# Substitutions in a minibinder against a bacterial winged helix-turn-helix transcriptional regulator

The target is a bacterial winged helix-turn-helix transcriptional regulator.

Target sequence: MTKSLVEKVYTYNKALSEPQRIKMMKIICSTEENTICVSDIARILNISQPAATKHLKILCDAGFIKRKRIGSNVFYTEDIATIEDYKKVLEYSFVQGFKPCRFGYDCDNCPYKETCA

Starting binder sequence: SNLTKKDYLTIFLIALVKKALGDKKKAKRAKKRILKAAKKAKSNRELIDAMFKIMMNVAMEPN

In silico complex, binder last:
Amino acid sequence: MTKSLVEKVYTYNKALSEPQRIKMMKIICSTEENTICVSDIARILNISQPAATKHLKILCDAGFIKRKRIGSNVFYTEDIATIEDYKKVLEYSFVQGFKPCRFGYDCDNCPYKETCA
Amino acid sequence: SNLTKKDYLTIFLIALVKKALGDKKKAKRAKKRILKAAKKAKSNRELIDAMFKIMMNVAMEPN
């Protein structure tokens, strides 16, 4: 099942609407694969490891980063495909995506939400 | 209207980055850089690429 444009815009922007998560994206995107673990993120940002883990999970759940266990270590890398999809979603929104609603903005009951764009 | 789709995109991207950065000084710097990038960008995608890089870079800068 494909998420709608509106659902993607919400999901992606919510995941990135936090200064710590933007900093994490910069750190992760600027380092080599299999290099950055939660202790590195926590140290660089001067936050607790539990706080870093919570933010990293939000980014993972949105798809922006990948978590990979190698031996006893867990590393994070950016997901290029998801970052590209985010950029495409932003671009598409301002070409096609925000047409006037013909269903009174009742998205929960809307028969067209899968193709709303 | 005198605003193009690129102009509306620029306004939206500035709003997104301000929300993401939180800090007023960082938001102001990012807005300035995004406006400059909008003047140079030859496509909406170029502007979006620039916004993403600006957002990440400004986030790491000191206040």

All structures and effects on binding described here are computed by prediction, not measured in a laboratory.

## Round 1: L21K

L21K makes a far poorer predicted binder than the starting design. Leu21, in the binder's first helix, only grazes target Pro19, and the lysine variant cannot be placed reliably on the target. So small a contact hardly explains the loss, though a charge here may disturb the binder's own packing.

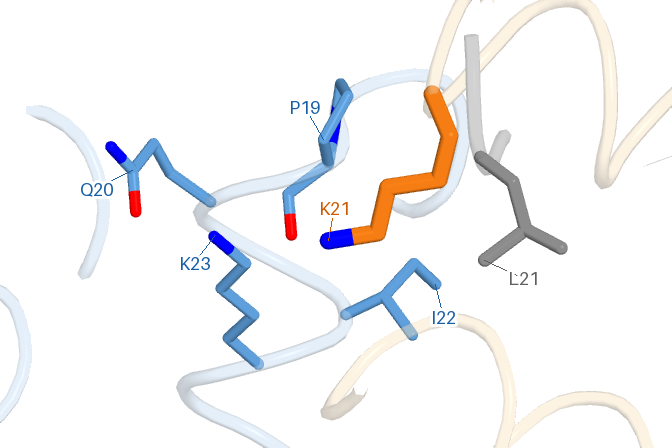
L21K overlaid on the earlier pose near target Pro19, Ile22 and Lys23, with the old side chain gray, the new one orange and target residues blue. In every panel, a dashed line is a polar contact in that particular model; the text goes by what most predictions agree on, which may be fewer bonds.

## Round 2: M60D

M60D ranks far worse than the starting design. Met60, late in the third helix, rests against target Lys23, Lys26 and Ile27, whereas the aspartate variant has no dependable pose. Two lysines might seem to invite an acid, but their long hydrocarbon stems and the isoleucine probably need a nonpolar partner with more reach.

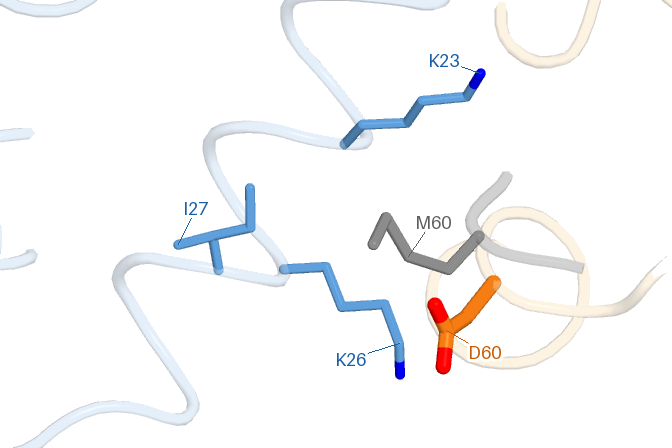
M60D beside target Lys23, Lys26 and Ile27.

## Round 3: K26D, M56W, M60Q

Together, K26D, M56W and M60Q are predicted to be severely damaging. Binder Lys26, in the second helix, lies near the like charge of target Lys23, while Met56 meets target Met25 and Lys26. The variant's placement is uncertain. Any relief of repulsion may be outweighed by bulk at position 56 or polarity at position 60, but the effects cannot be separated.

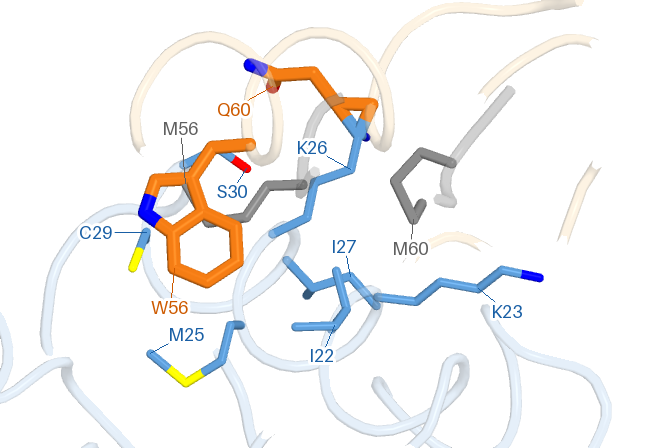
M56W and M60Q among target Lys23, Met25, Lys26 and Ile27.

## Round 4: N57E

N57E comes out behind the starting design in the prediction. Asn57 in the third helix hydrogen-bonds to target Lys26. Glutamate could in principle form a salt bridge there, yet it holds no consistent contact, and binder Lys5 also loses its hydrogen bond to the backbone of target Val95. The shorter amide seems the better geometric fit.

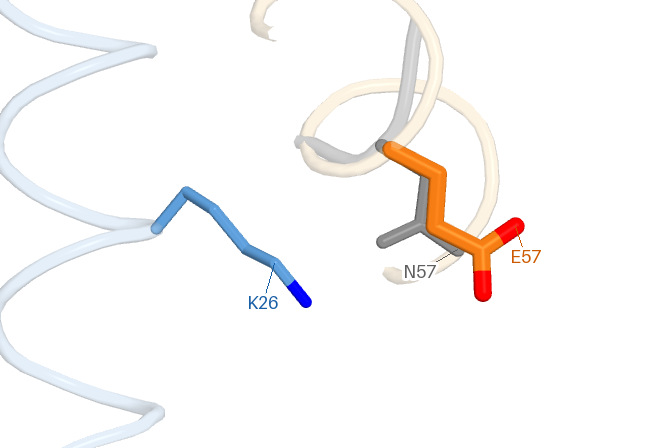
N57E next to target Lys26.

## Round 5: K19Y, I48L

The K19Y and I48L variant is a much poorer predicted binder. Tyr19 in the first helix meets target Ser17, as the lysine does, and Leu48 in the third keeps isoleucine's partners, target Lys87, Leu90 and Glu91. New contacts even appear, including binder Phe12 with target Leu90 and binder Met56 with target Cys29. The contacts do not explain this decline.

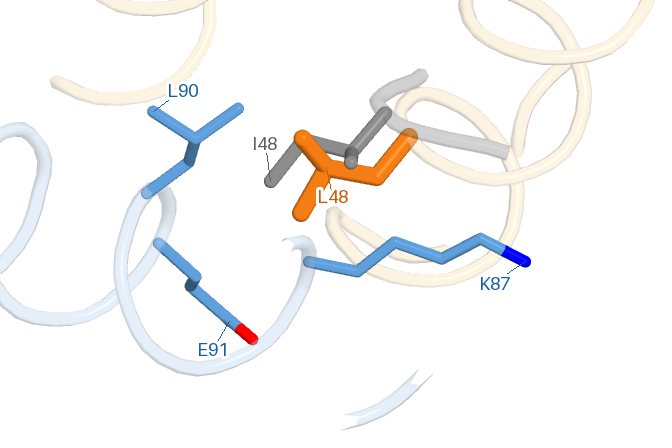
I48L against target Lys87, Leu90 and Glu91.

## Round 6: L13D

L13D is predicted to be highly damaging. Leu13 in the first helix only brushes target Leu90, and no trustworthy complex emerges with aspartate. A plausible cause is the cost of putting a charge in nonpolar surroundings, compounded by aspartate's weak tendency to form helices.

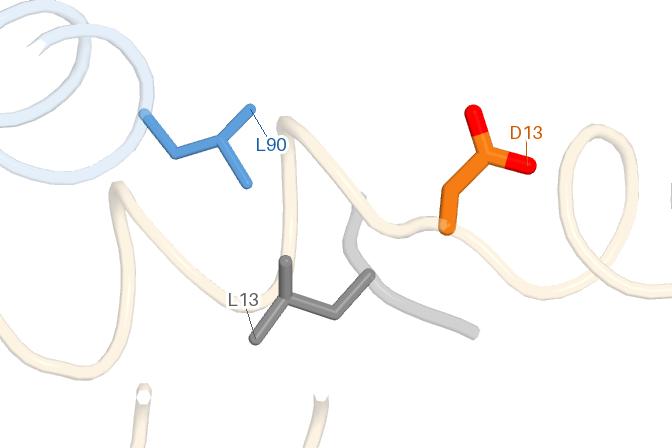
L13D overlaid on the earlier pose near target Leu90.

## Round 7: Y8Q, F12L, N44D

Y8Q, F12L and N44D together rank worse than the starting design. Binder Tyr8, Leu9 and Phe12 normally gather around target Phe94. Leu12 keeps that contact, but Gln8 finds no lasting partner and Leu9 disengages. Asp44 in the third helix settles against target Val95, which the asparagine only skims. Thinner cover over Phe94 is a likely cost, although no substitution is tested alone.

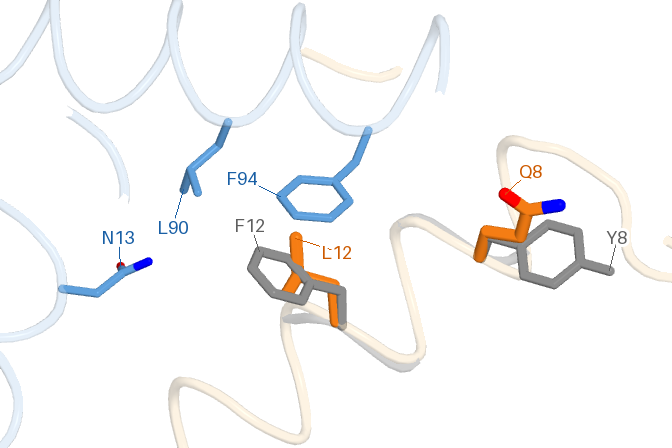
Y8Q and F12L near target Asn13, Leu90 and Phe94.

## Round 8: Y8F, L21I, D49S

Y8F, L21I and D49S come out far behind in the prediction, with no reliable binding arrangement. Position 8 keeps a ring suitable for target Phe94, and position 21 stays nonpolar but branches closer to the backbone. Serine at position 49, in the third helix, cannot reproduce aspartate's salt bridge to target Lys87. That loss is a reasonable suspect, though the other changes may contribute.

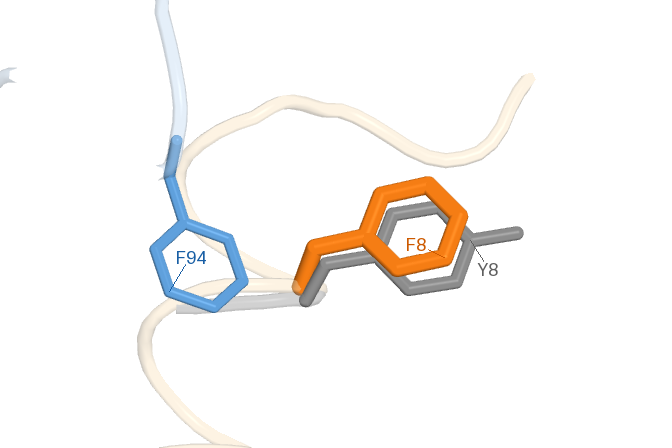
Y8F overlaid on the earlier pose beside target Phe94.

## Round 9: F52W

F52W is a better predicted binder than the starting design and becomes the running best. Phe52, midway along the third helix, lies against target Ile83, Tyr86 and Lys87. Tryptophan keeps these partners and also reaches target Met25, suggesting that its larger ring fills spare room in a mostly nonpolar pocket.

Elsewhere, binder Met56 gains target Ile22, and binder Lys5 exchanges its hydrogen bond to the target Val95 backbone for contact with target Phe98.

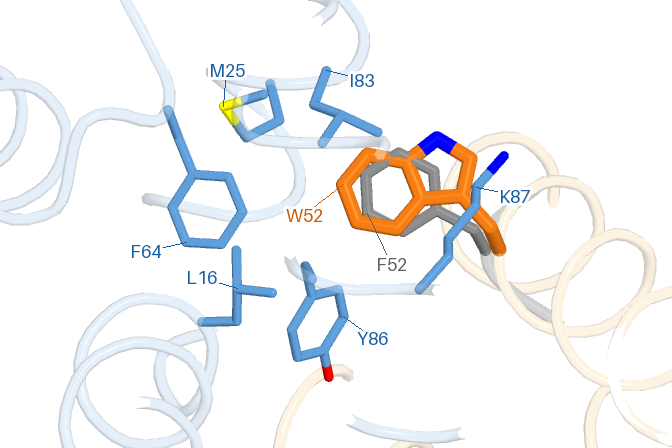
F52W among target Met25, Ile83, Tyr86 and Lys87.

## Round 10: L9I, A20Y, M55W

L9I, A20Y and M55W rank far worse than the running best. Ile9 still meets target Phe94. Ala20 and Met55, on the first and third helices, both touch target Ile22. Tyr20 turns instead to target Asn13, Leu16 and Ser17, while Trp55 keeps Ile22 and adds target Leu16 and Tyr86.

Binder Lys5 and Lys19 lose their contacts, and binder Asp49 approaches the like charge of target Glu84. The two large rings may force the binder into a less favorable seat.

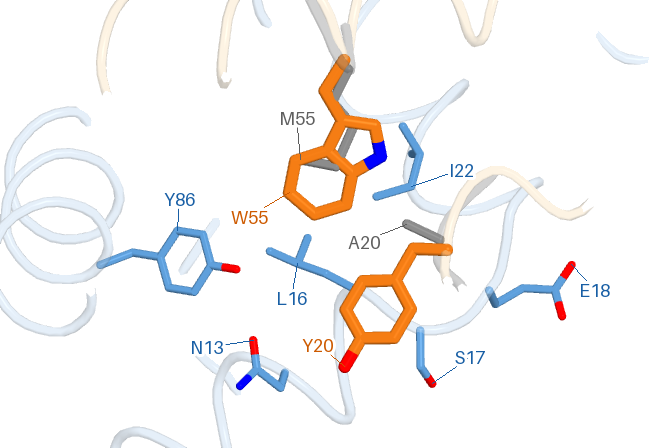
A20Y and M55W near target Asn13, Leu16, Ser17, Ile22 and Tyr86.

## Round 11: F12S, D49R

F12S with D49R is predicted to be severely damaging, and the binder's position becomes uncertain. Serine removes the ring that meets target Phe94, while arginine puts a positive charge where aspartate pairs with target Lys87. Lost nonpolar contact, charge repulsion or both could be responsible.

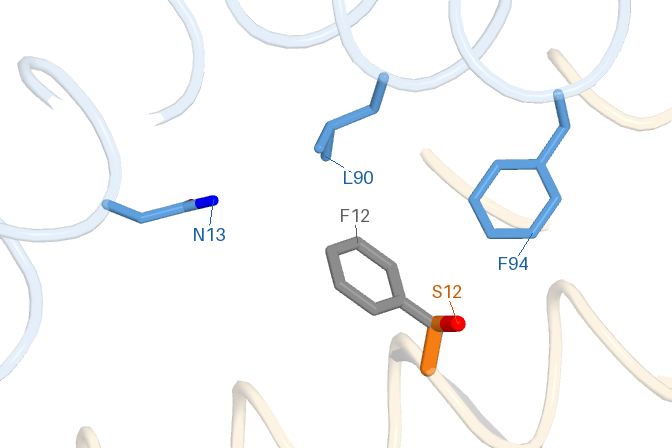
F12S overlaid on the earlier pose near target Asn13, Leu90 and Phe94.

## Round 12: K5H, L13N, R45L

K5H, L13N and R45L yield a far poorer predicted binder. No dependable pose is found. Histidine shortens the side chain that reaches target Phe98, and asparagine makes position 13 polar beside target Leu90. Arg45 in the third helix forms a salt bridge with target Glu84 while lying against the like-charged target Lys87, and leucine can make no such bridge. Blame cannot be assigned, although the result echoes L13D.

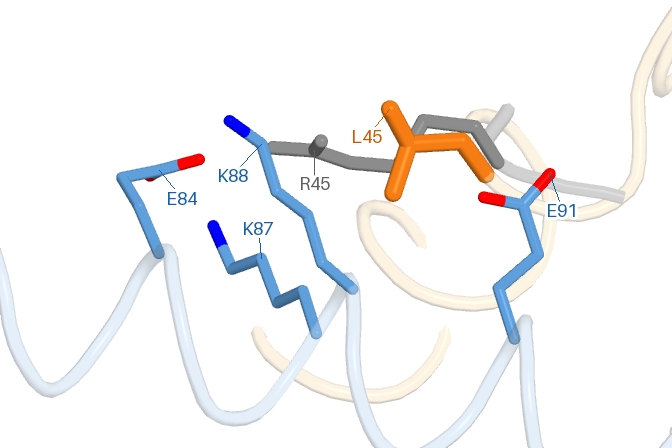
R45L near target Glu84, Lys87 and Glu91.

## Round 13: L9K, I48V

L9K and I48V are predicted to be tolerated, ranking about level with the running best, and are not carried forward. Lys9 keeps target Phe94 and adds target Phe98, presumably through its hydrocarbon stem. Val48 retains target Lys87 and Leu90 but trades Glu91 for Phe94.

Binder Leu13 and Asn44 also reach Phe94, and binder Arg45 gains a salt bridge to target Glu91, while binder Lys5 loses Phe98. The rearrangement brings no clear net benefit.

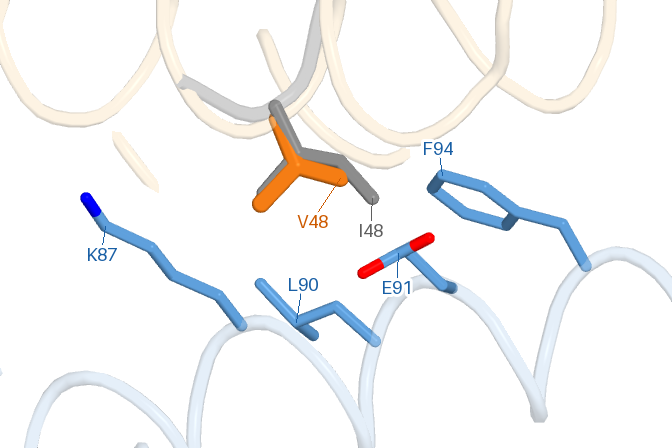
I48V among target Lys87, Leu90, Glu91 and Phe94.

## Round 14: M56W, A59G

M56W with A59G comes out far behind the running best in the prediction. Met56 fits against target Ile22, Met25 and Lys26, and Ala59 also touches Ile22, but the variant cannot be positioned with confidence. Glycine removes a methyl group and tends to loosen helices. Tryptophan may crowd this site, as in round 3, though neither round isolates it.

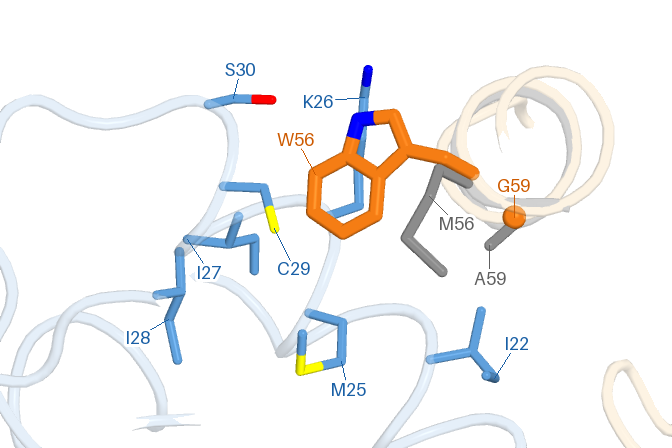
M56W and A59G overlaid on the earlier pose near target Ile22, Met25 and Lys26.

## Round 15: F12L, A20N, R45K

F12L, A20N and R45K rank about the same as the running best, which stays in place. Leu12 touches target Phe94 and Phe98, and Asn20 keeps target Ile22 while adding a hydrogen bond to target Ser17. Lys45 only grazes target Glu84, giving up both the salt bridge and the close approach to target Lys87. Binder Lys5 and Lys19 lose their contacts.

Gains and losses may cancel. The result also suggests that neither a ring at position 12 nor the Glu84 bridge is indispensable.

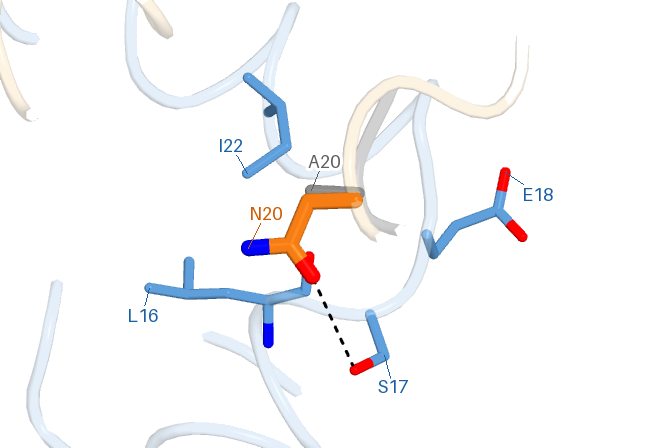
A20N beside target Ser17 and Ile22.

## Round 16: K5R, F12Y, M56L

K5R, F12Y and M56L are predicted to be advantageous, and all three join Trp52 in the running best. Arg5 maintains the contact with target Phe98. Tyr12 stays against target Phe94 and adds a hydrogen bond to target Asn13, which phenylalanine cannot make without a hydroxyl. Leu56 keeps target Met25 and Lys26 and exchanges Ile22 for Cys29.

Each substitution preserves the character of its position while adjusting the fit. The new hydrogen bond may help, but the gain belongs to the set.

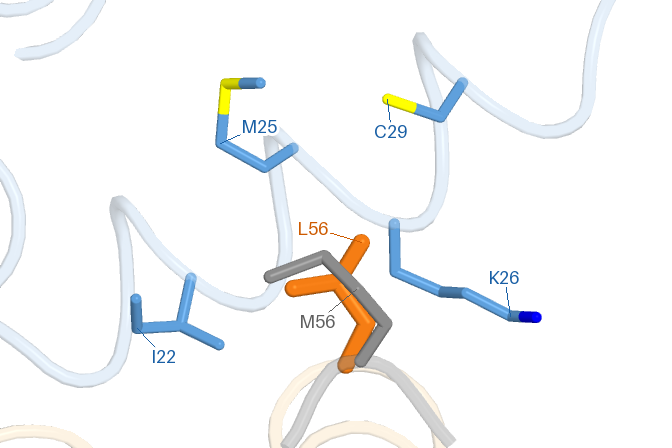
M56L among target Ile22, Met25, Lys26 and Cys29.

## Round 17: R5E, G22V, R45E

R5E, G22V and R45E make a much poorer predicted binder, without a reliable pose. Glu5 replaces the arginine lying against target Phe98, and Glu45 would face the like charge of its former partner, target Glu84. Gly22, at the fringe of target Pro19, sits in a binder loop that may need backbone angles unfavorable for valine. Any of these could contribute.

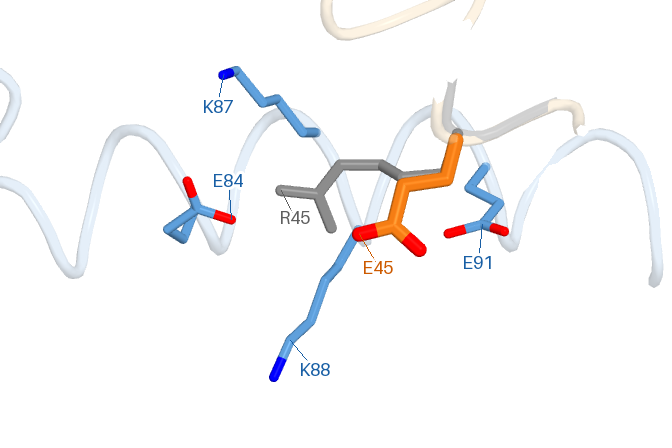
R45E overlaid on the earlier pose near target Glu84, Lys87 and Glu91.

## Round 18: L16T, G22I, L56Q

L16T, G22I and L56Q rank far worse than the running best, and the modelled placement is again uncertain. Threonine shortens the first-helix side chain that meets target Asn13, and glutamine brings a polar amide to the patch of target Met25, Lys26 and Cys29. Isoleucine, like valine before it, may strain the loop at position 22, but the causes remain entangled.

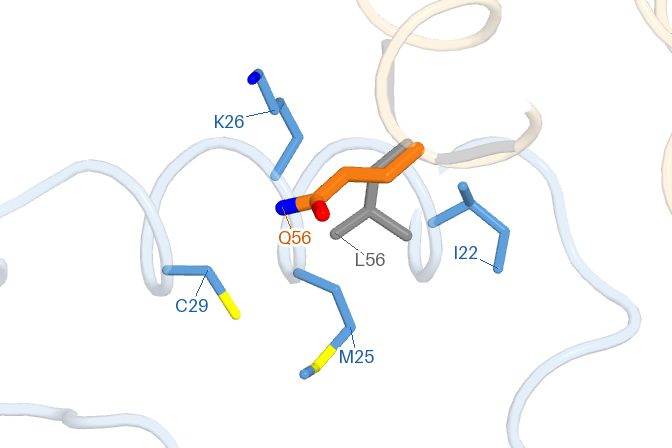
L56Q overlaid on the earlier pose near target Met25, Lys26 and Cys29.

## Round 19: N44L, M51Y

N44L with M51Y comes out ahead in the prediction and becomes the running best. Met51 in the third helix only skims target Tyr86 and Leu90, whereas Tyr51 lies against both and hydrogen-bonds to Tyr86. Leu44 remains peripheral, lightly touching target Phe94 and Val95 as well as the asparagine's neighbor, Glu91.

Binder Tyr12 gains target Leu90, while binder Leu16 and Lys19 lose target Asn13 and Ser17, respectively. The contacts point toward Tyr51 as the larger contributor, but it is not tested alone.

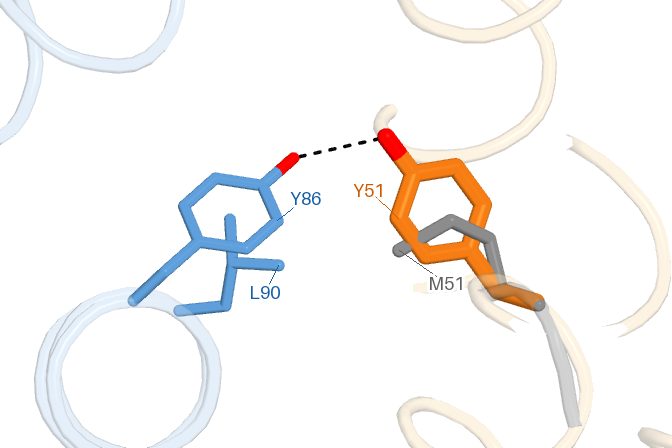
M51Y against target Tyr86 and Leu90.

## Final design

The overall best design carries K5R, F12Y, N44L, M51Y, F52W and M56L. It is a far better predicted binder than the starting design, and its interface is modelled with confidence.

Final binder sequence: SNLTRKDYLTIYLIALVKKALGDKKKAKRAKKRILKAAKKAKSLRELIDAYWKIMLNVAMEPN

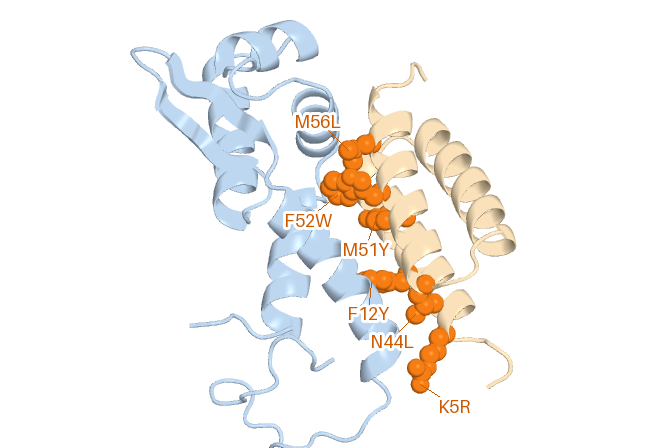
The whole final complex, with the target pale blue, the binder pale orange and side chains that differ from the start as orange spheres.

## What the target wants from a binder

The predictions favor a largely nonpolar interface carried by the binder's first and third helices. Trp52, the only substitution to improve the ranking alone, occupies the pocket of target Met25, Ile83, Tyr86 and Lys87. Tyrosines at binder positions 12 and 51 combine contact with target Leu90 and hydrogen bonds to target Asn13 and Tyr86, respectively. Binder Tyr8, Leu9 and Tyr12 cover target Phe94, with Ile48 against Leu90 and Arg5 against Phe98.

Around target Ile22 to Cys29, the predictions favor modest nonpolar side chains: binder Ala20, Met55, Leu56, Ala59 and Met60. The favored polar pairs are binder Asn57 with target Lys26, binder Asp49 with target Lys87 and, more loosely, binder Arg45 with target Glu84.

Lysine at binder position 21, aspartate at 13 or 60 and glutamate at 57 are each predicted to be damaging alone. On weaker evidence from combined substitutions, the predictions also disfavor large rings at 20, 55 and 56, branched residues at Gly22, loss of Asp49 and an acid at 45. Extra contacts do not by themselves mark a better predicted binder, and the favored designs extend the fit while preserving most existing pairings.